# Designing a minibinder for a DUF2190 family protein

The target is a DUF2190 family protein from Chloroflexota.

Target sequence: MIPSFLLAKLYVKGSLKNTDSGFEFSLKNIIDSTMLIGIGPITAGAMNYEGESVALITADRTVNGPELSRNNPVPVRMGVPLKVAVAGDQLAAGAQKITVTATTSDIGKIKFDISDSVA

Starting minibinder: DSEFPRKLARMLKRGLRELMREIRRLRRKLRSASGSDRERVERELREAREILAEPKELAKELLREVADEIPEDQVERLEREIEEAEEVLSQ

Backbone model:
């Protein structure tokens, strides 16, 4: 899938961090308003997290991956951050590469990498 | 593969156009706004202009990297939106 490096620009630099139940990061839509209809898998190193381990967090609500569908989408407005929370093992400190897979109503399935450091 | 650049270009074109439409709307509203309404509209306009810069740069990068995978007429349309966005940001 080309050119996934362009979609890396959606990542909010500095937002990757561990949580009590796993890790999280934020994306900001800089393309066009669209609907998220699927999320996952998300890969961190050797660990692979399917959509049931992933939640999308907006100002209004939290939507778990299995709840996403064409009939229950998460709207993604331009310029508004979207938090992605993964339930699983915490990330090791240092440089991390996360591969994100999602499905949008306009483009369909997208897959891209983000890179950052975890404290 | 070959569909992703075209779809991304189309989305970027629509996003730029919609955001510039919103900026023009806010500018018209600013002409008649006063008091706290004026301050709110000015803030929204500033925020919309800041948002516009990011899709503009992404669109330029898309064309730099994969314009040959996008139909020429669609490249030209996206280039026009980029030029308009640059003009809006210079104002």

Every structure and every effect on binding described here comes from computation, not experiment.

## Helix 2 and the binder's N-terminus

Is the binder predicted to hold the target more tightly with Pro55→Arg, Leu62→Phe and Glu69→Arg?

Result: No, far more weakly. Pro55 and Leu62 originally rest against target Ile30 and Leu6, while Glu69 has no lasting contact. The variant finds no reliable pose, perhaps because larger side chains crowd those hydrophobic spots.

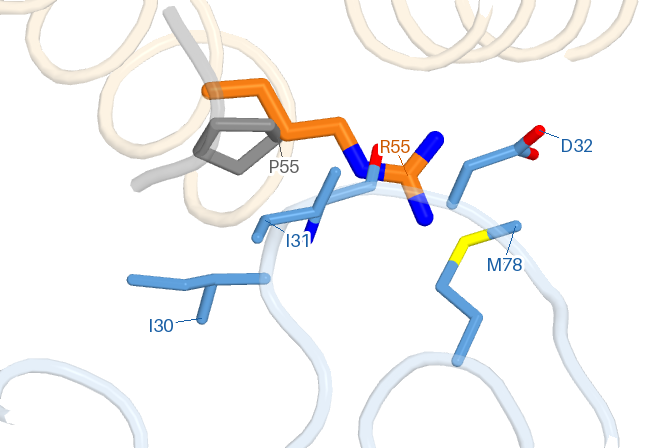
Pro55→Arg near target Ile30 and Ile31, with the old side chain gray, the new one orange and target residues blue. Here and below, any dashes link polar atoms that lie close in one sampled model; the text counts only contacts that most of the models share.

In which direction do Glu54→Asn, Glu61→Ala and Glu65→His push predicted binding?

Result: Sharply downward. These glutamates lie against target Ile30, Leu6 and Phe5, respectively, and the first two form salt bridges with target Lys28 and Lys9. Removing both bridges may be costly, but the variant's placement is too uncertain to tell.

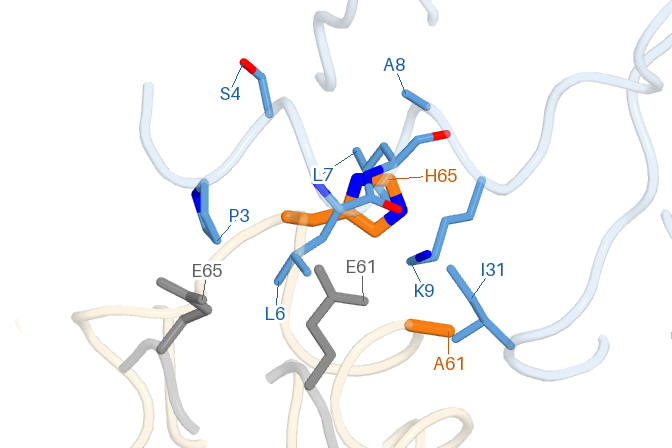
Glu65→His and Glu61→Ala, laid onto the earlier pose, near target Pro3, Leu6 and Lys9.

What would you anticipate from Phe4→Leu, Pro55→Val and Leu58→Asn?

Result: A predicted decline. Leu58 sits among target Leu6, Ile30 and Ile31. Asn keeps Leu6 and hydrogen-bonds to target Lys9 and the Ile30 backbone, but gives up packing on both isoleucines, plausibly a poor trade. Val55 only grazes the target, and Leu4 shifts from target Pro3, Leu7 and Ile107 to Met1 and Ile2.

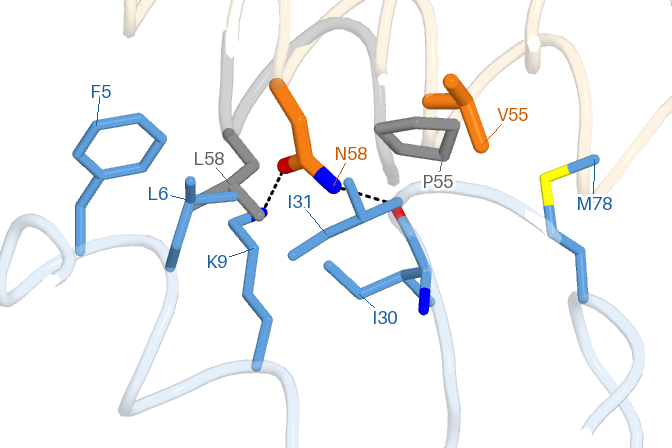
Leu58→Asn and Pro55→Val near target Leu6, Lys9, Ile30 and Ile31.

Good or bad for binding: Ile51→Leu, Glu54→Arg and Glu61→Lys?

Result: Very bad, by prediction. Ile51 normally touches target Gly79, and the glutamates pair with target Lys28 and Lys9. No dependable pose emerges; positive charges facing those lysines may repel them.

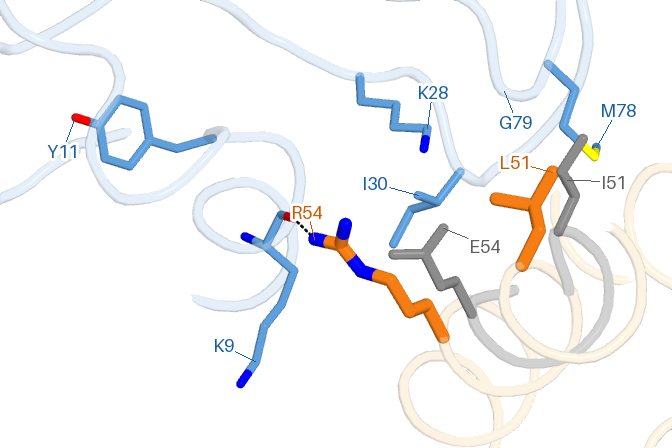
Glu54→Arg and Ile51→Leu near target Lys28, Ile30 and Gly79.

Do Phe4→Asp, Arg40→Ala and Glu69→Leu tighten binding?

Result: No, predicted binding is essentially unchanged. Asp4 trades the ring's hydrophobic contacts for target Ile2, while binder Leu8 picks up target Ile2 and Ile107, possibly compensating. Positions 40 and 69 stay off the interface.

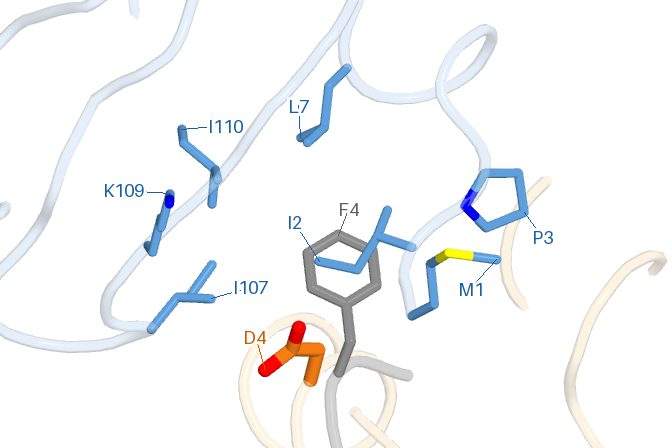
Phe4→Asp near target Ile2, Pro3, Leu7 and Ile107.

Which way do Asp1→Asn, Phe4→Leu and Glu65→Trp move binding?

Result: Nowhere; the prediction stays put. Position 1 remains free, Leu4 meets target Ile2 and Ile107, and Trp65 leans on target Phe5 as Glu did. Binder Glu61 loses its bridge to target Lys9, suggesting that this pairing is dispensable.

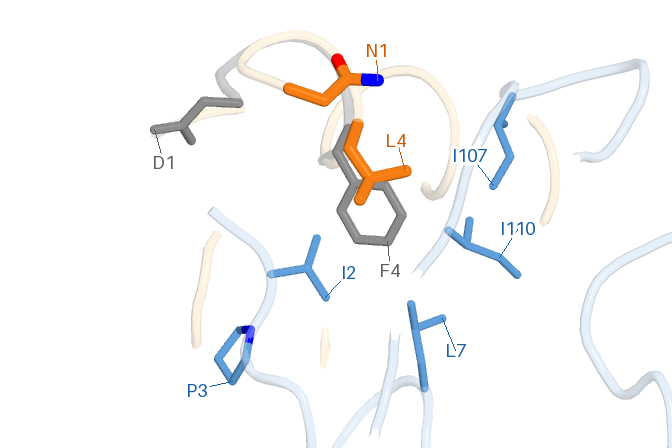
Phe4→Leu and Asp1→Asn near target Ile2, Pro3 and Ile107.

If you tried Pro55→Tyr and Glu65→Asn, what would you expect?

Result: A steep predicted decline. The original residues touch target Ile30 and Phe5, but the variant cannot be placed with confidence. Like Arg before it, Tyr may be too bulky for position 55, though neither is tested alone.

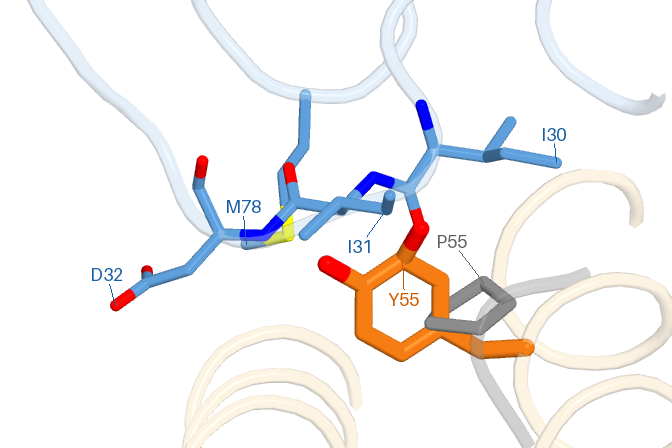
Pro55→Tyr near target Ile30, Ile31 and Met78.

Are Leu12→Ile, Ile51→Gln and Glu61→Lys good or bad together?

Result: Very bad in the model, with no trustworthy pose. Leu12, on helix 1, ordinarily contacts target Ile31, and Ile51 meets target Gly79. Lys61 again puts a positive charge by target Lys9, making it a suspect, although altered packing could also contribute.

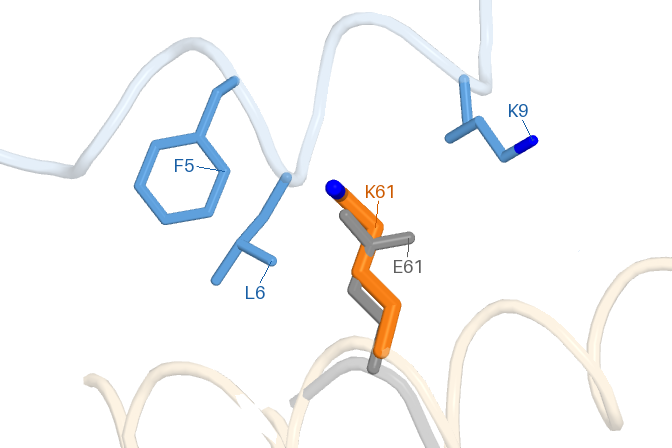
Glu61→Lys near target Phe5, Leu6 and Lys9.

## Around the target's N-terminal end

Does the variant with Glu22→Asp and Val66→Phe bind more tightly than the working design, still the starting sequence?

Result: Yes, it is predicted to. Val66, on helix 2, has no steady partner, whereas Phe reaches target Phe5 and Leu6. Position 22 stays out of contact, so the added hydrophobic packing is the likelier cause. Both mutations enter the working design.

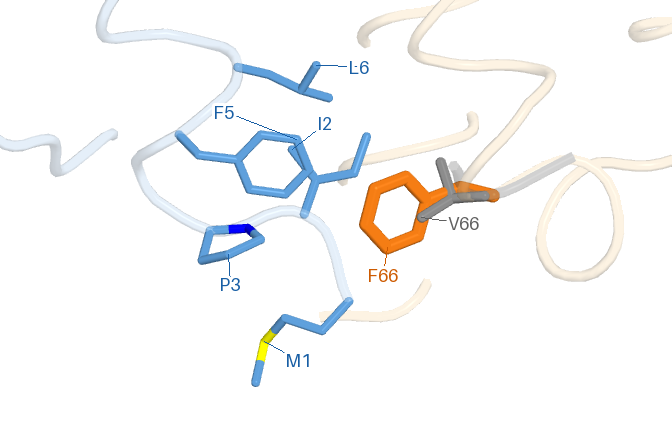
Val66→Phe near target Phe5 and Leu6.

In which direction do Met11→Val, Glu61→Val and Phe66→Trp push binding?

Result: Downward, in the prediction. On helix 1, Met11 spans target Ile31, Asp32, Asp106 and Ile107; the shorter Val misses Asp106. Val61 keeps target Leu6 but cannot pair with Lys9. Trp66 adds target Ile2 and Pro3, yet the broader contact does not rescue the combination.

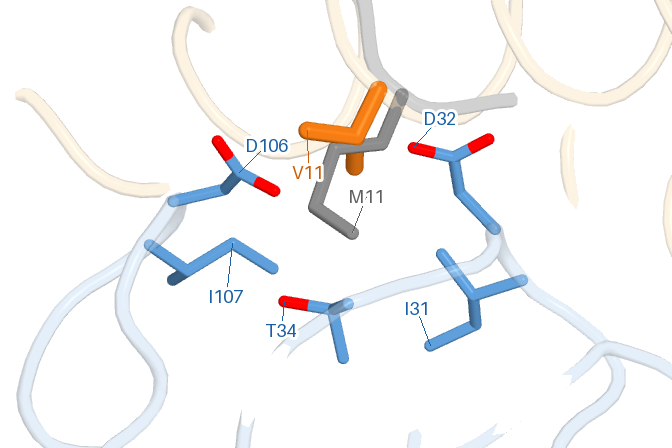
Met11→Val near target Ile31, Asp32, Asp106 and Ile107.

What outcome would you anticipate from Phe4→Asp, Pro55→Ser and Phe66→Val?

Result: A predicted improvement. Ser55 replaces packing on target Ile30 and Met78 with a hydrogen bond to the Ile30 backbone. Val66 touches target Pro3 instead of Phe5 and Leu6. Asp4 leaves target Leu7 and Ile107 and only brushes Ile2, but binder Glu3 and Leu8 engage Ile2, and Pro5 meets target Met1.

The new hydrogen bond and rearranged N-terminus may outweigh the lost rings, though no single mutation can claim the gain. All three carry forward.

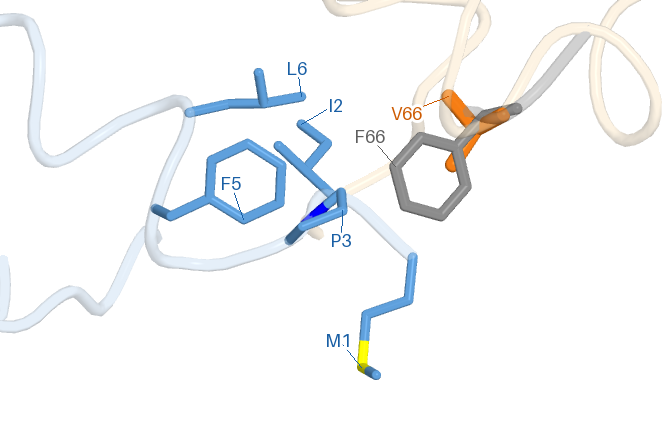
Phe66→Val near target Pro3, Phe5 and Leu6.

Good or bad for binding: Ser32→Thr, Glu57→Asp and Glu65→His?

Result: Neither, according to the model. Positions 32 and 57 stay clear of the target, and His65 takes over the contact with target Phe5. This suggests that His65 alone does not account for the second step's decline.

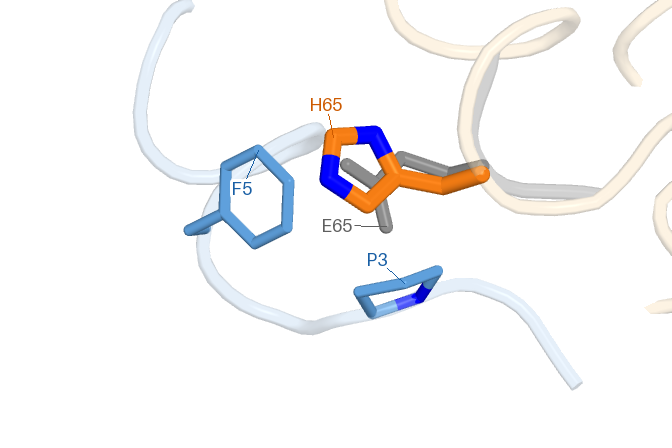
Glu65→His near target Pro3 and Phe5.

## The faces of helices 1 and 2

Do Met11→Leu, Glu18→Leu and Glu54→Asp give tighter binding than the working design?

Result: No, predicted binding is weaker. Leu11 loses target Ile31, and the shorter Asp54 keeps target Ile30 but drops the bridge to Lys28. Leu18 removes a negative charge near target Asp32, yet hardly touches it. Lost reach at 11 and 54 plausibly outweighs that relief.

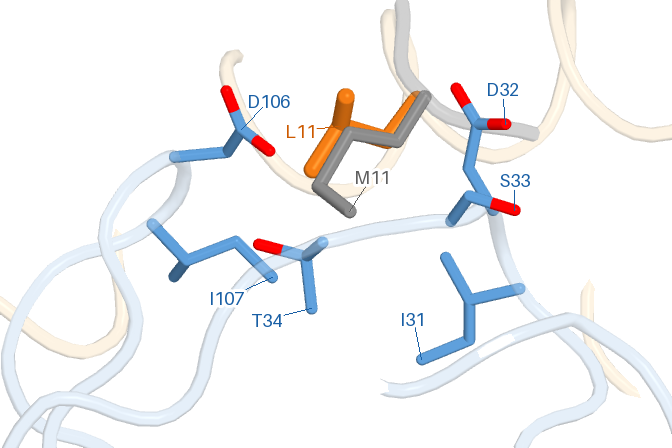
Met11→Leu near target Ile31, Asp32, Asp106 and Ile107.

Where do Leu8→Val, Arg14→Lys and Gly15→His take binding?

Result: Far downward, by prediction, with no credible pose. In the working design, Leu8 contacts target Ile2 and Ile31, Arg14 bridges target Asp32 and Asp106, and Gly15 skims target Ile31, Asp32 and Met78. His may not fit that gap, and the shorter residues may lose their partners.

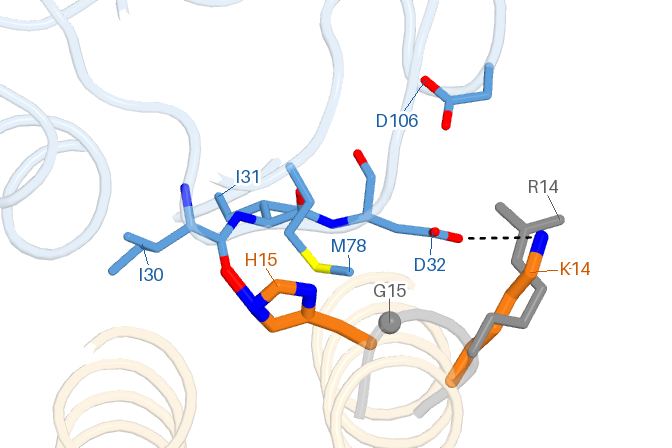
Gly15→His and Arg14→Lys near target Ile31, Asp32 and Asp106.

What would you expect from Lys7→Ala, Ile51→Val and Ser90→Arg?

Result: Essentially no predicted change. Ala7 gives up target Ile107, apparently a minor contact. Val51 keeps target Gly79 and exchanges Met78 for Ile30, while position 90, on helix 3, remains uninvolved.

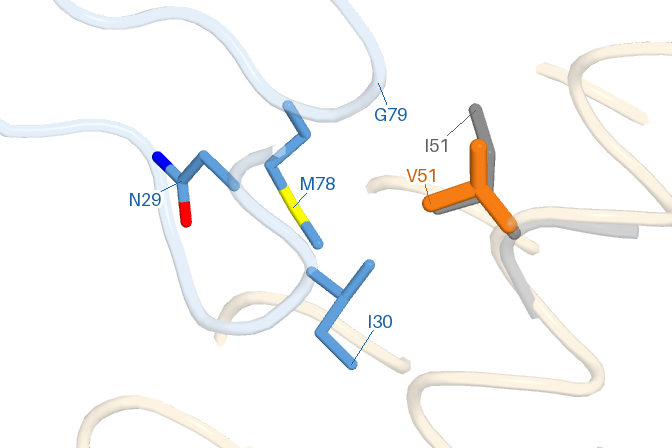
Ile51→Val near target Ile30, Met78 and Gly79.

Good or bad: Glu18→Lys, Glu61→Met and Glu84→Lys?

Result: Good, the model predicts. Glu18 sits beside the like-charged target Asp32; Lys forms a salt bridge with it and also contacts target Met78. Glu61, by now without its bridge, lies on target Phe5 and Leu6, and Met adds packing against Lys9. Position 84 makes no contact. Better charge matching and hydrophobic cover may both help, and all three mutations stay.

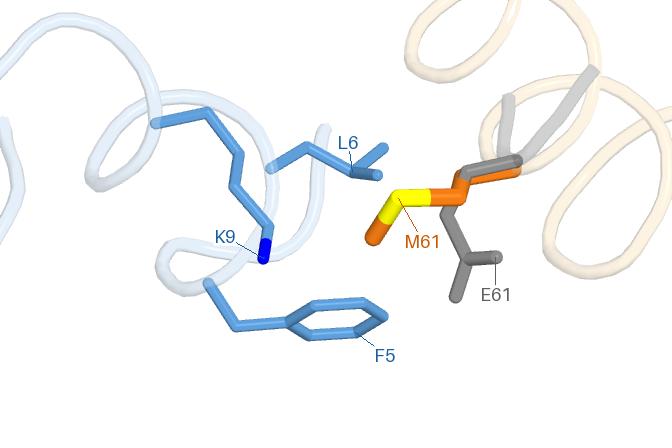
Glu61→Met near target Phe5, Leu6 and Lys9.

## What the target wants

That last variant is the best overall, predicted to bind far better than the start through a confidently modelled interface. It carries Phe4→Asp, Glu18→Lys, Glu22→Asp, Pro55→Ser, Glu61→Met and Glu84→Lys.

Final sequence: DSEDPRKLARMLKRGLRKLMRDIRRLRRKLRSASGSDRERVERELREAREILAESKELAKMLLREVADEIPEDQVERLEREIEKAEEVLSQ

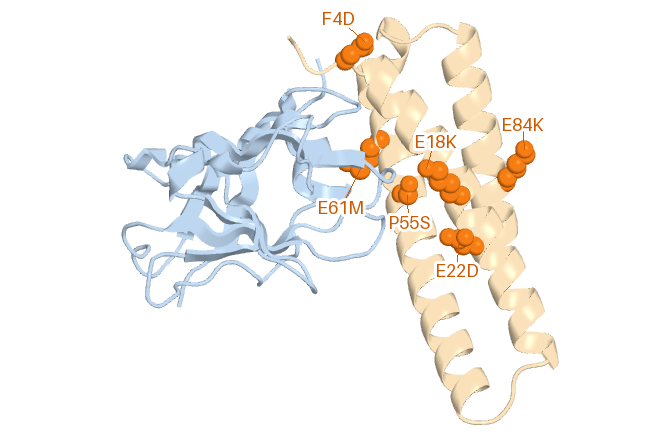
The final complex, with the target pale blue, the binder pale orange and side chains that differ from the start as orange spheres.

The predictions favor hydrophobic cover for target Ile30, Ile31 and Ile107, shared among binder Leu8, Met11, Leu12 and Leu58. Binder Met61 and Leu62 extend it over target Phe5 and Leu6. They also favor a long acidic residue at 54 for target Lys28, a positive one at 18 for target Asp32, and a small hydrogen-bond donor at 55 for the target's Ile30 backbone. Positions 4, 7 and 65 appear more forgiving.

Because the mutations come in groups, the warnings are inferences: avoid bulk at binder positions 15 and 55, positive charge at 54 and 61, a polar residue at 58, and branched replacements for Met11.